# Fitting a nanobody to an arginine-rich helical surface

Arginine is an awkward partner: its tip is positively charged and hungry for hydrogen bonds, while its stem is greasy. The site considered here, on the killer suppression protein from Candidatus Falkowbacteria, mixes several arginines with hydrophobic and acidic side chains on a mostly helical surface. A binder has to accommodate them all.

The target sequence, possibly one domain of the protein: MEIHYTKKALKKMCPDWQCIRSFGDLIGRITLRRIIELKAAACLEDLKNAPGRHEELKGDRRLQLSCRLDASRRLIYTPFGNPSDYIENNGLVWKKVNAVEIIEAVNYHQE

The starting binder, a 117-residue nanobody: QVQLQESGGGLVQAGGSLRLSCAASGSIFSIDFLGWYRQAPGKQRELVAVIYRTETFYADSVKGRFTISRDNAKNTVYLQMDSLRPEDTAVYYCNADNDGRVIRSYWGQGTQVTVSS

All structures and binding effects here are computed rather than measured, so they may be mistaken. Numbering runs sequentially along each chain and follows no antibody scheme.

At the start, binder Asp32, Asp97 and Asp99 form salt bridges with target arginines, while binder Phe33, Val50, Tyr52 and Phe57 gather around target Ile36. Each trial makes one or more swaps in the binding loops (CDRs) of the incumbent, the best design so far.

## Trial 1

Q: Would changing Asp97 to Gln improve on the incumbent?

A: No, a large setback is predicted. In CDR3, Asp97 forms a salt bridge with target Arg29 and a backbone hydrogen bond with target Arg33. The glutamine variant has no reliable pose, perhaps because it gives up the charge pairing without supplying anything useful in return.

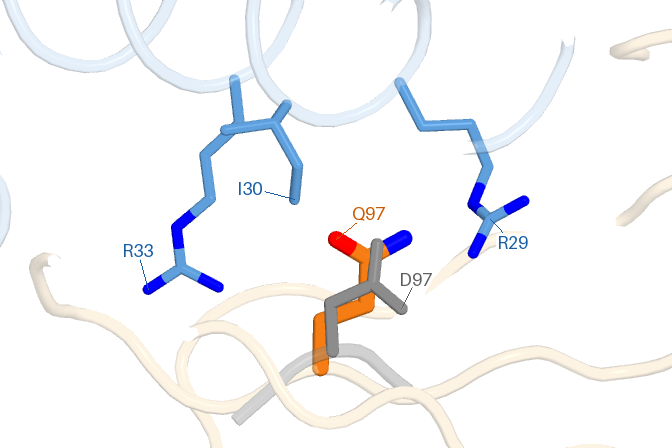
Asp97 (gray) to Gln (orange), overlaid on the incumbent's pose, with target Arg29, Ile30 and Arg33 (blue). Throughout, dashed lines are the polar contacts of just the one model drawn; the text follows the consensus of the predictions, so the two can differ.

## Trial 2

Q: Does the Tyr58 to Asp variant gain or lose affinity?

A: It loses a great deal of predicted affinity. Tyr58, in CDR2, has no steady contact with the target, yet the variant cannot be placed with confidence. The contacts do not explain this loss.

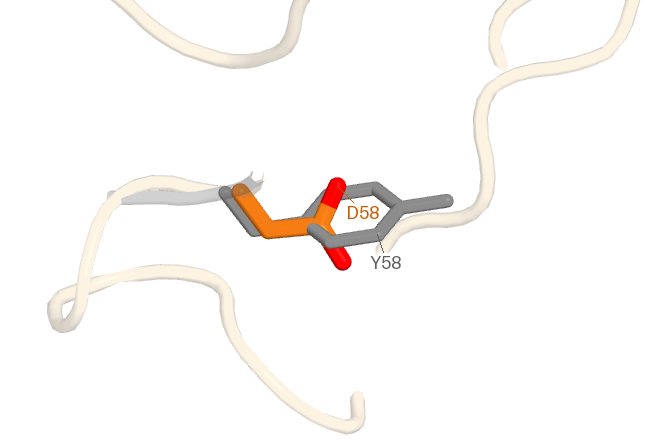
Tyr58 to Asp on the incumbent's pose, with no target residue near enough to draw.

## Trial 3

Q: Is Asp97 to Trp bad news for binding?

A: Yes, modelled binding suffers badly. Tryptophan cannot reproduce the salt bridge to target Arg29, and no convincing pose emerges. Its broad, rigid ring may also be too large for the space that aspartate occupies.

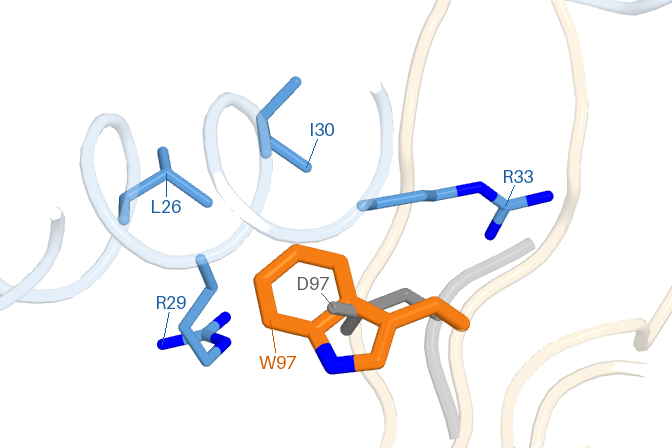
Asp97 to Trp, overlaid beside target Leu26, Arg29, Ile30 and Arg33.

## Trial 4

Q: Would you keep the Phe57 to Trp variant or drop it?

A: Drop it; predicted binding falls sharply. Phe57, in CDR2, rests against target Asp16 and Ile36. Tryptophan is also aromatic but leaves the pose uncertain, which suggests limited room for a larger ring.

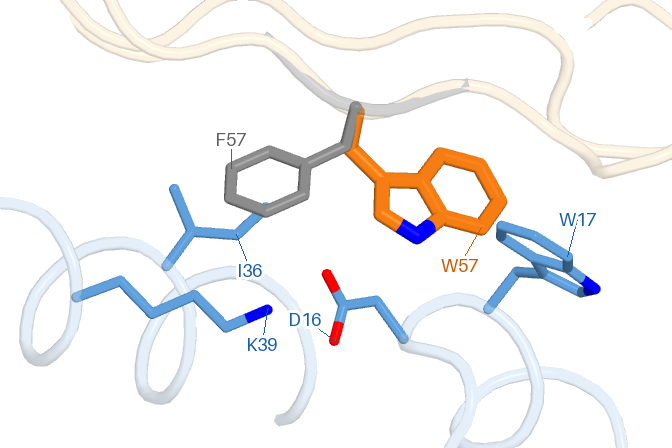
Phe57 to Trp, overlaid near target Asp16, Trp17, Ile36 and Lys39.

## Trial 5

Q: With Phe33 to Thr and Asn95 to Thr, is the binder stronger or weaker than the incumbent?

A: Weaker, by prediction. Phe33, in CDR1, lies against target Arg33 and Ile36, while binder Asn95 only grazes target Arg29. The variant has no dependable pose. Losing the ring's packing is a plausible cause, but neither swap is tested alone.

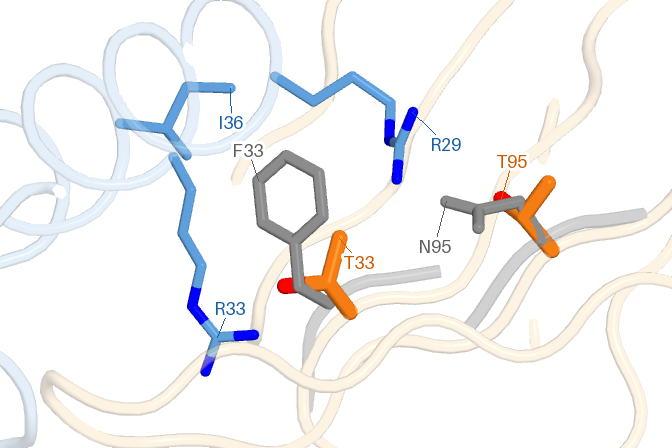
Phe33 to Thr and Asn95 to Thr, overlaid near target Arg29, Arg33 and Ile36.

## Trial 6

Q: Would changing Ser105 to Arg give us a better binder?

A: No, a major setback is expected. Ser105, in CDR3, hydrogen-bonds to target Arg29. The swap would bring two positive charges together, and repulsion may be why no clear pose is found.

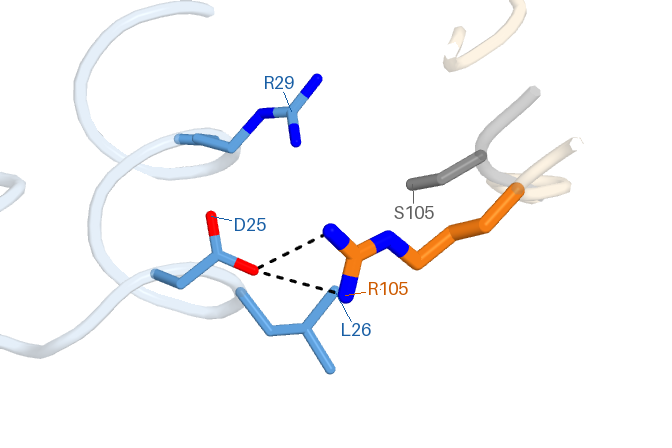
Ser105 to Arg, with target Asp25, Leu26 and Arg29.

## Trial 7

Q: Does combining Phe33 to Leu, Phe57 to Ser and Asp97 to Gly gain or lose affinity?

A: It loses heavily in computed affinity. Two rings that touch target Ile36 disappear along with a salt bridge to target Arg29, and the pose is unresolved. The blame cannot be divided among the swaps.

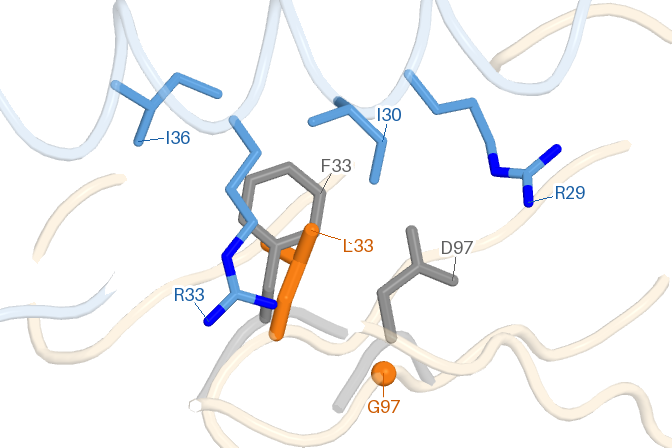
Phe33 to Leu and Asp97 to Gly, overlaid near target Arg29, Ile30, Arg33 and Ile36.

## Trial 8

Q: Is Glu55 to Tyr with Ile103 to Trp bad news for binding?

A: No, good news: predicted binding rises, and both swaps enter the incumbent. In CDR2, Glu55 touches target Ala40, whereas Tyr55 also reaches target Lys39. In CDR3, Ile103 meets only target Ile30, whereas Trp103 spans target Leu26, Ile30 and Arg33. The rings probably cover more nonpolar surface, including the stems of charged residues, though this trial cannot separate their contributions.

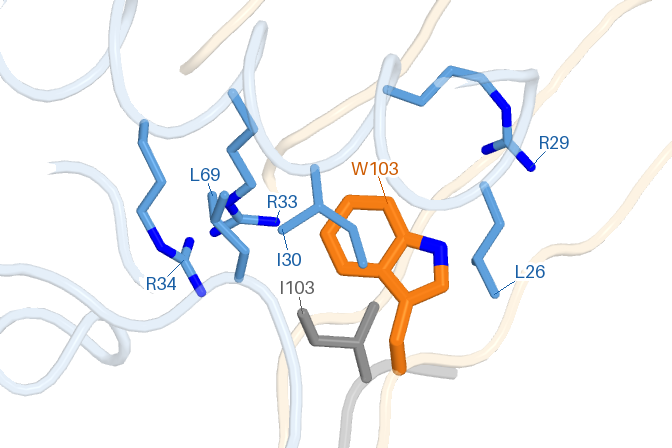
Ile103 to Trp, with target residues including Leu26, Ile30 and Arg33.

## Trial 9

Q: Would you keep or drop a variant with Phe33 to Tyr, Tyr52 to Lys and Trp103 to Gln?

A: Drop it; modelled binding is far worse, with no trustworthy pose. Binder Phe33 and Trp103 both contact target Arg33, and binder Tyr52 lies against target Ile36, Glu37 and Ala40. Each swap adds polarity where a ring packs, so any of them could contribute.

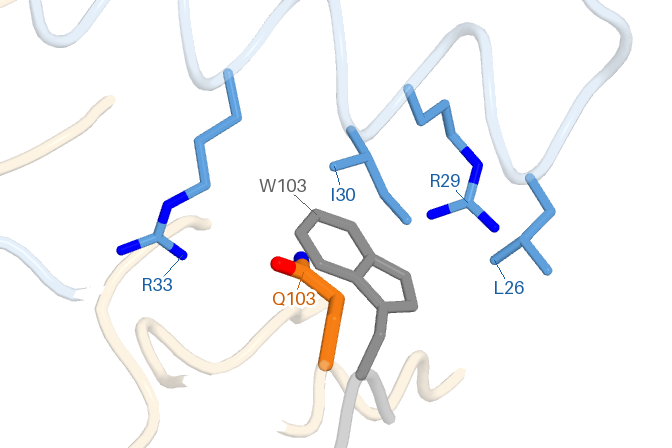
Trp103 to Gln, overlaid near target Leu26, Arg29, Ile30 and Arg33.

## Trial 10

Q: Do Tyr52 to Phe and Tyr55 to Glu make a stronger binder or a weaker one?

A: A much weaker one is predicted, and its pose is uncertain. Position 55 loses the ring that reaches target Lys39, while position 52 keeps its ring but loses the hydroxyl. That hydroxyl may matter beside target Glu37, but the paired swap leaves this open.

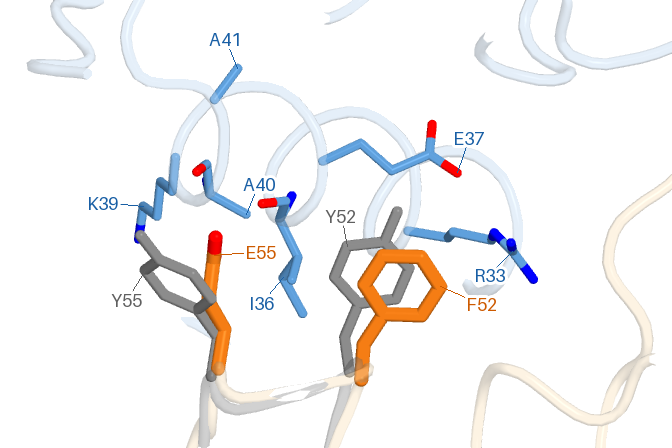
Tyr52 to Phe and Tyr55 to Glu, overlaid near target Ile36, Glu37, Lys39 and Ala40.

## Trial 11

Q: Would Phe33 to Ile, Val50 to Thr and Asn95 to Gly together improve the incumbent?

A: No, the computed setback is large. Binder Val50 and Asn95 only brush target Ile36 and Arg29, respectively, so Phe33 has the most packing to lose. Glycine could also loosen the base of CDR3. Without a reliable pose or separate tests, both explanations remain guesses.

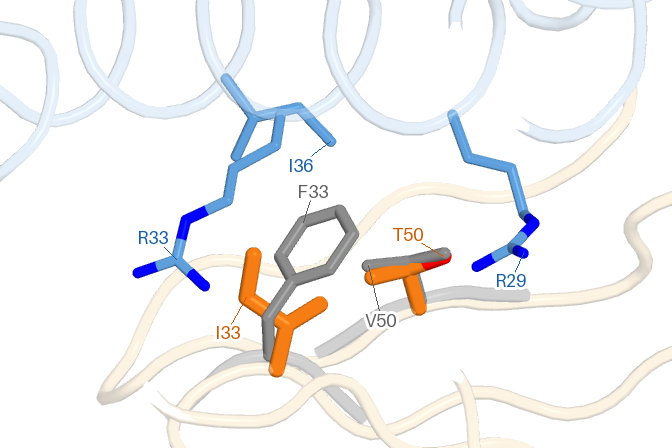
Phe33 to Ile and Val50 to Thr, overlaid near target Arg29, Arg33 and Ile36.

## Trial 12

Q: Does the Phe57 to Pro variant gain or lose affinity?

A: Neither; predicted affinity is about the same, and Phe57 stays. Proline gives up the contact with target Asp16 but still meets target Ile36. Given the tryptophan result, this position seems to tolerate a smaller nonpolar group better than a larger one.

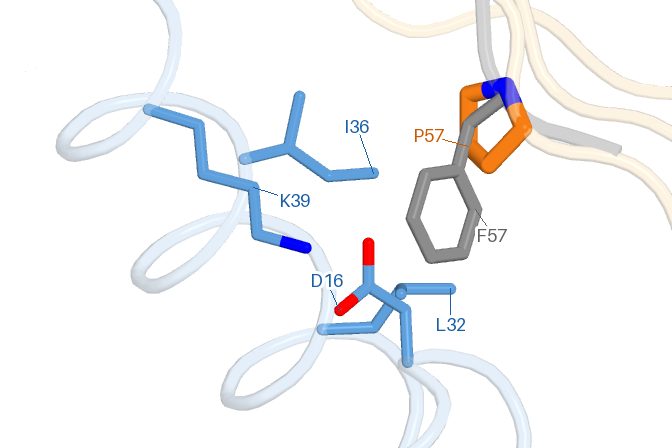
Phe57 to Pro, with target Asp16, Leu32, Ile36 and Lys39.

## Trial 13

Q: Is Trp103 to Leu bad news for binding?

A: Yes, predicted binding drops steeply. Leucine holds on to target Ile30 but misses target Leu26 and Arg33. Elsewhere, binder Asp32 loses its salt bridge to target Arg33, and binder Tyr52 loses contact with target Ile36. Hydrophobicity alone appears insufficient: tryptophan offers a reach that neither leucine nor the original isoleucine matches.

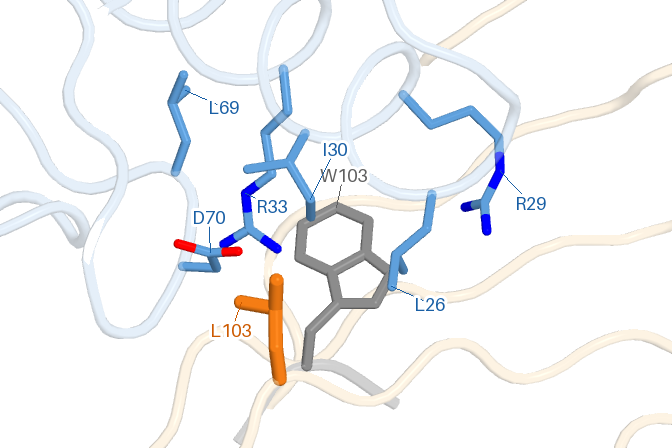
Trp103 to Leu, with target residues including Leu26, Ile30, Arg33 and Leu69.

## Trial 14

Q: Would you keep the Ser105 to Glu variant or drop it?

A: Either way; modelled binding hardly shifts, so Ser105 stays. The hydrogen bond to target Arg29 becomes a salt bridge, while binder Leu47 loses contact with target Trp17. That loss, or the cost of stripping water from a charge, may cancel any benefit.

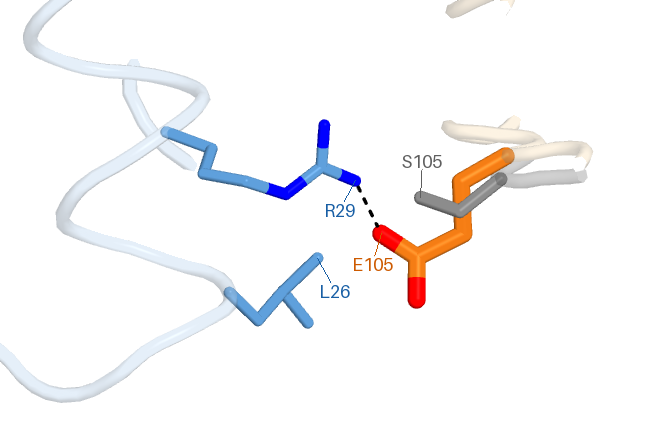
Ser105 to Glu, with target Leu26 and Arg29.

## Trial 15

Q: Which better describes the Asp99 to Arg variant: stronger than the incumbent, or weaker?

A: Far weaker, by prediction. Asp99, in CDR3, forms a salt bridge with target Arg34 and touches target Pro51, though it sits near the like charge of target Glu37. Arginine might suit that glutamate, yet it yields no credible pose. The nearby target arginines appear to matter more.

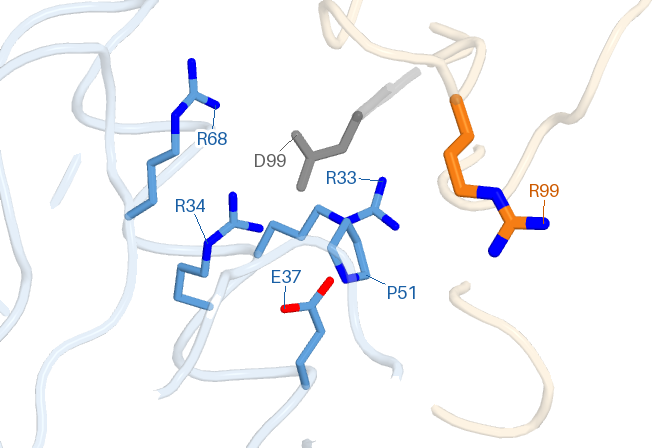
Asp99 to Arg, overlaid near target Arg33, Arg34, Glu37, Pro51 and Arg68.

## Trial 16

Q: Would replacing the incumbent with the Asp99 to Val variant be an improvement?

A: No, a severe setback is predicted, without a settled pose. Valine removes both the possible repulsion from target Glu37 and the salt bridge to target Arg34. Since neutral and positive replacements both fare poorly, the negative charge probably earns its place.

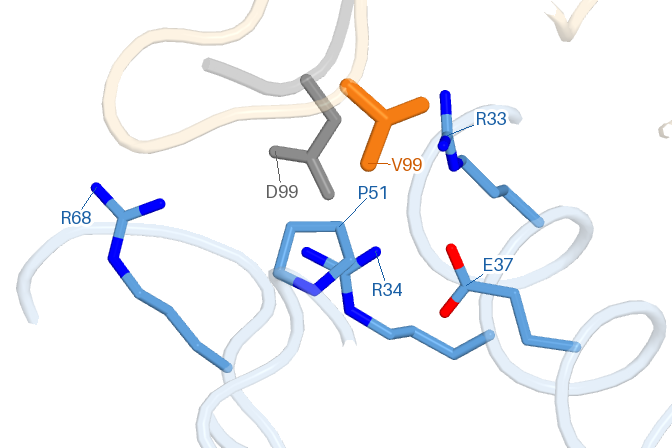
Asp99 to Val, overlaid near target Arg33, Arg34, Glu37, Pro51 and Arg68.

## Trial 17

Q: Does the Val50 to Ile variant gain or lose affinity?

A: It gains predicted affinity and becomes the incumbent. Val50, in CDR2, scarcely reaches target Ile36, whereas isoleucine nestles against both target Leu32 and Ile36. One extra carbon probably fills a small hydrophobic gap.

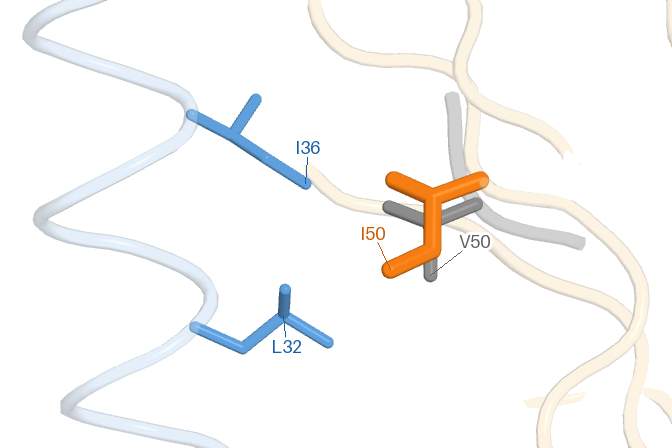
Val50 to Ile, with target Leu32 and Ile36.

## Trial 18

Q: Is combining Tyr58 to Arg, Asp97 to Leu and Asp99 to Glu bad news for binding?

A: No, good news: computed binding rises, and all three swaps are kept. Arg58 lightly touches target Trp17, where tyrosine has no steady partner. Leu97 trades aspartate's polar bonds for packing against target Leu26 and Arg29. The longer Glu99 forms salt bridges with both target Arg33 and Arg34, where Asp99 pairs only with the latter, and it no longer sits close to target Glu37 or Pro51.

The pose also shifts. Binder Phe33 leaves target Ile36 for Arg29, and binder Tyr37 gains a hydrogen bond to that arginine and contact with target Asp25. Salt bridges from binder Asp32 and Arg45 to target Arg33 and Asp25, respectively, are lost. Leucine may offer a fit that glutamine and tryptophan cannot, or it may depend on its companion swaps.

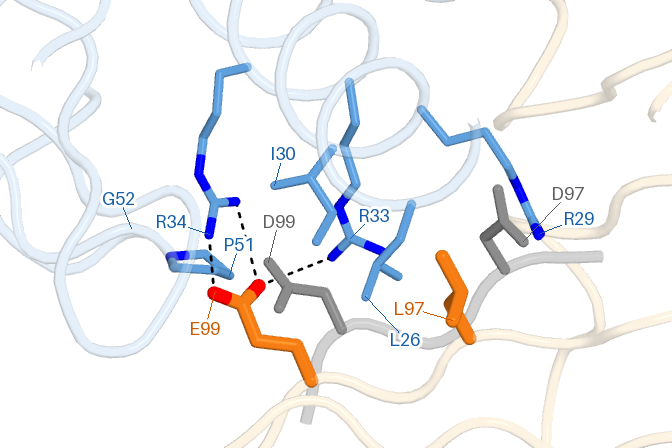
Asp97 to Leu and Asp99 to Glu, with target residues including Leu26, Arg29, Arg33 and Arg34.

## What this target wants

The best design carries Val50 to Ile, Glu55 to Tyr, Tyr58 to Arg, Asp97 to Leu, Asp99 to Glu and Ile103 to Trp. It is predicted to bind far better than the start, with a confidently modelled interface.

Its sequence: QVQLQESGGGLVQAGGSLRLSCAASGSIFSIDFLGWYRQAPGKQRELVAIIYRTYTFRADSVKGRFTISRDNAKNTVYLQMDSLRPEDTAVYYCNALNEGRVWRSYWGQGTQVTVSS

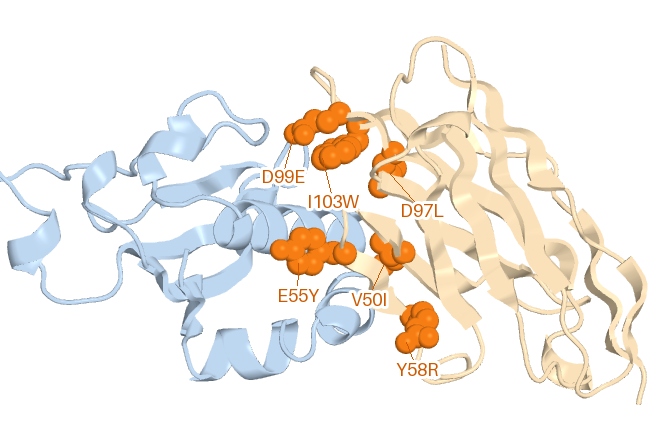
The final complex, with the target pale blue, the binder pale orange and the changed side chains as orange spheres.

The predictions favor meeting the target's arginines with both charge and packing. In CDR3, that means an acid at position 99 for target Arg33 and Arg34, and tryptophan at 103, which in the final model covers target Ile30 and Arg33 and hydrogen-bonds to the backbone of target Leu69. Target Arg29 can do without a salt bridge when binder Phe33 and Leu97 pack against it and binder Tyr37 and Asn95 supply hydrogen bonds.

In CDR2, the predictions favor well-sized hydrophobic and aromatic side chains. Ile50 ends up against target Trp17, Ile20 and Arg29. Binder Tyr52, Tyr55 and Phe57 surround target Ile36, and Tyr52 also hydrogen-bonds to target Arg33 and Glu37.

They disfavor arginine at binder positions 99 and 105, valine at 99, leucine at 103, aspartate at 58, tryptophan at 57, and glutamine or tryptophan at 97. Every variant that replaces Phe33 or Tyr52 also fares worse, though always alongside other swaps, so keeping both rings is the cautious choice.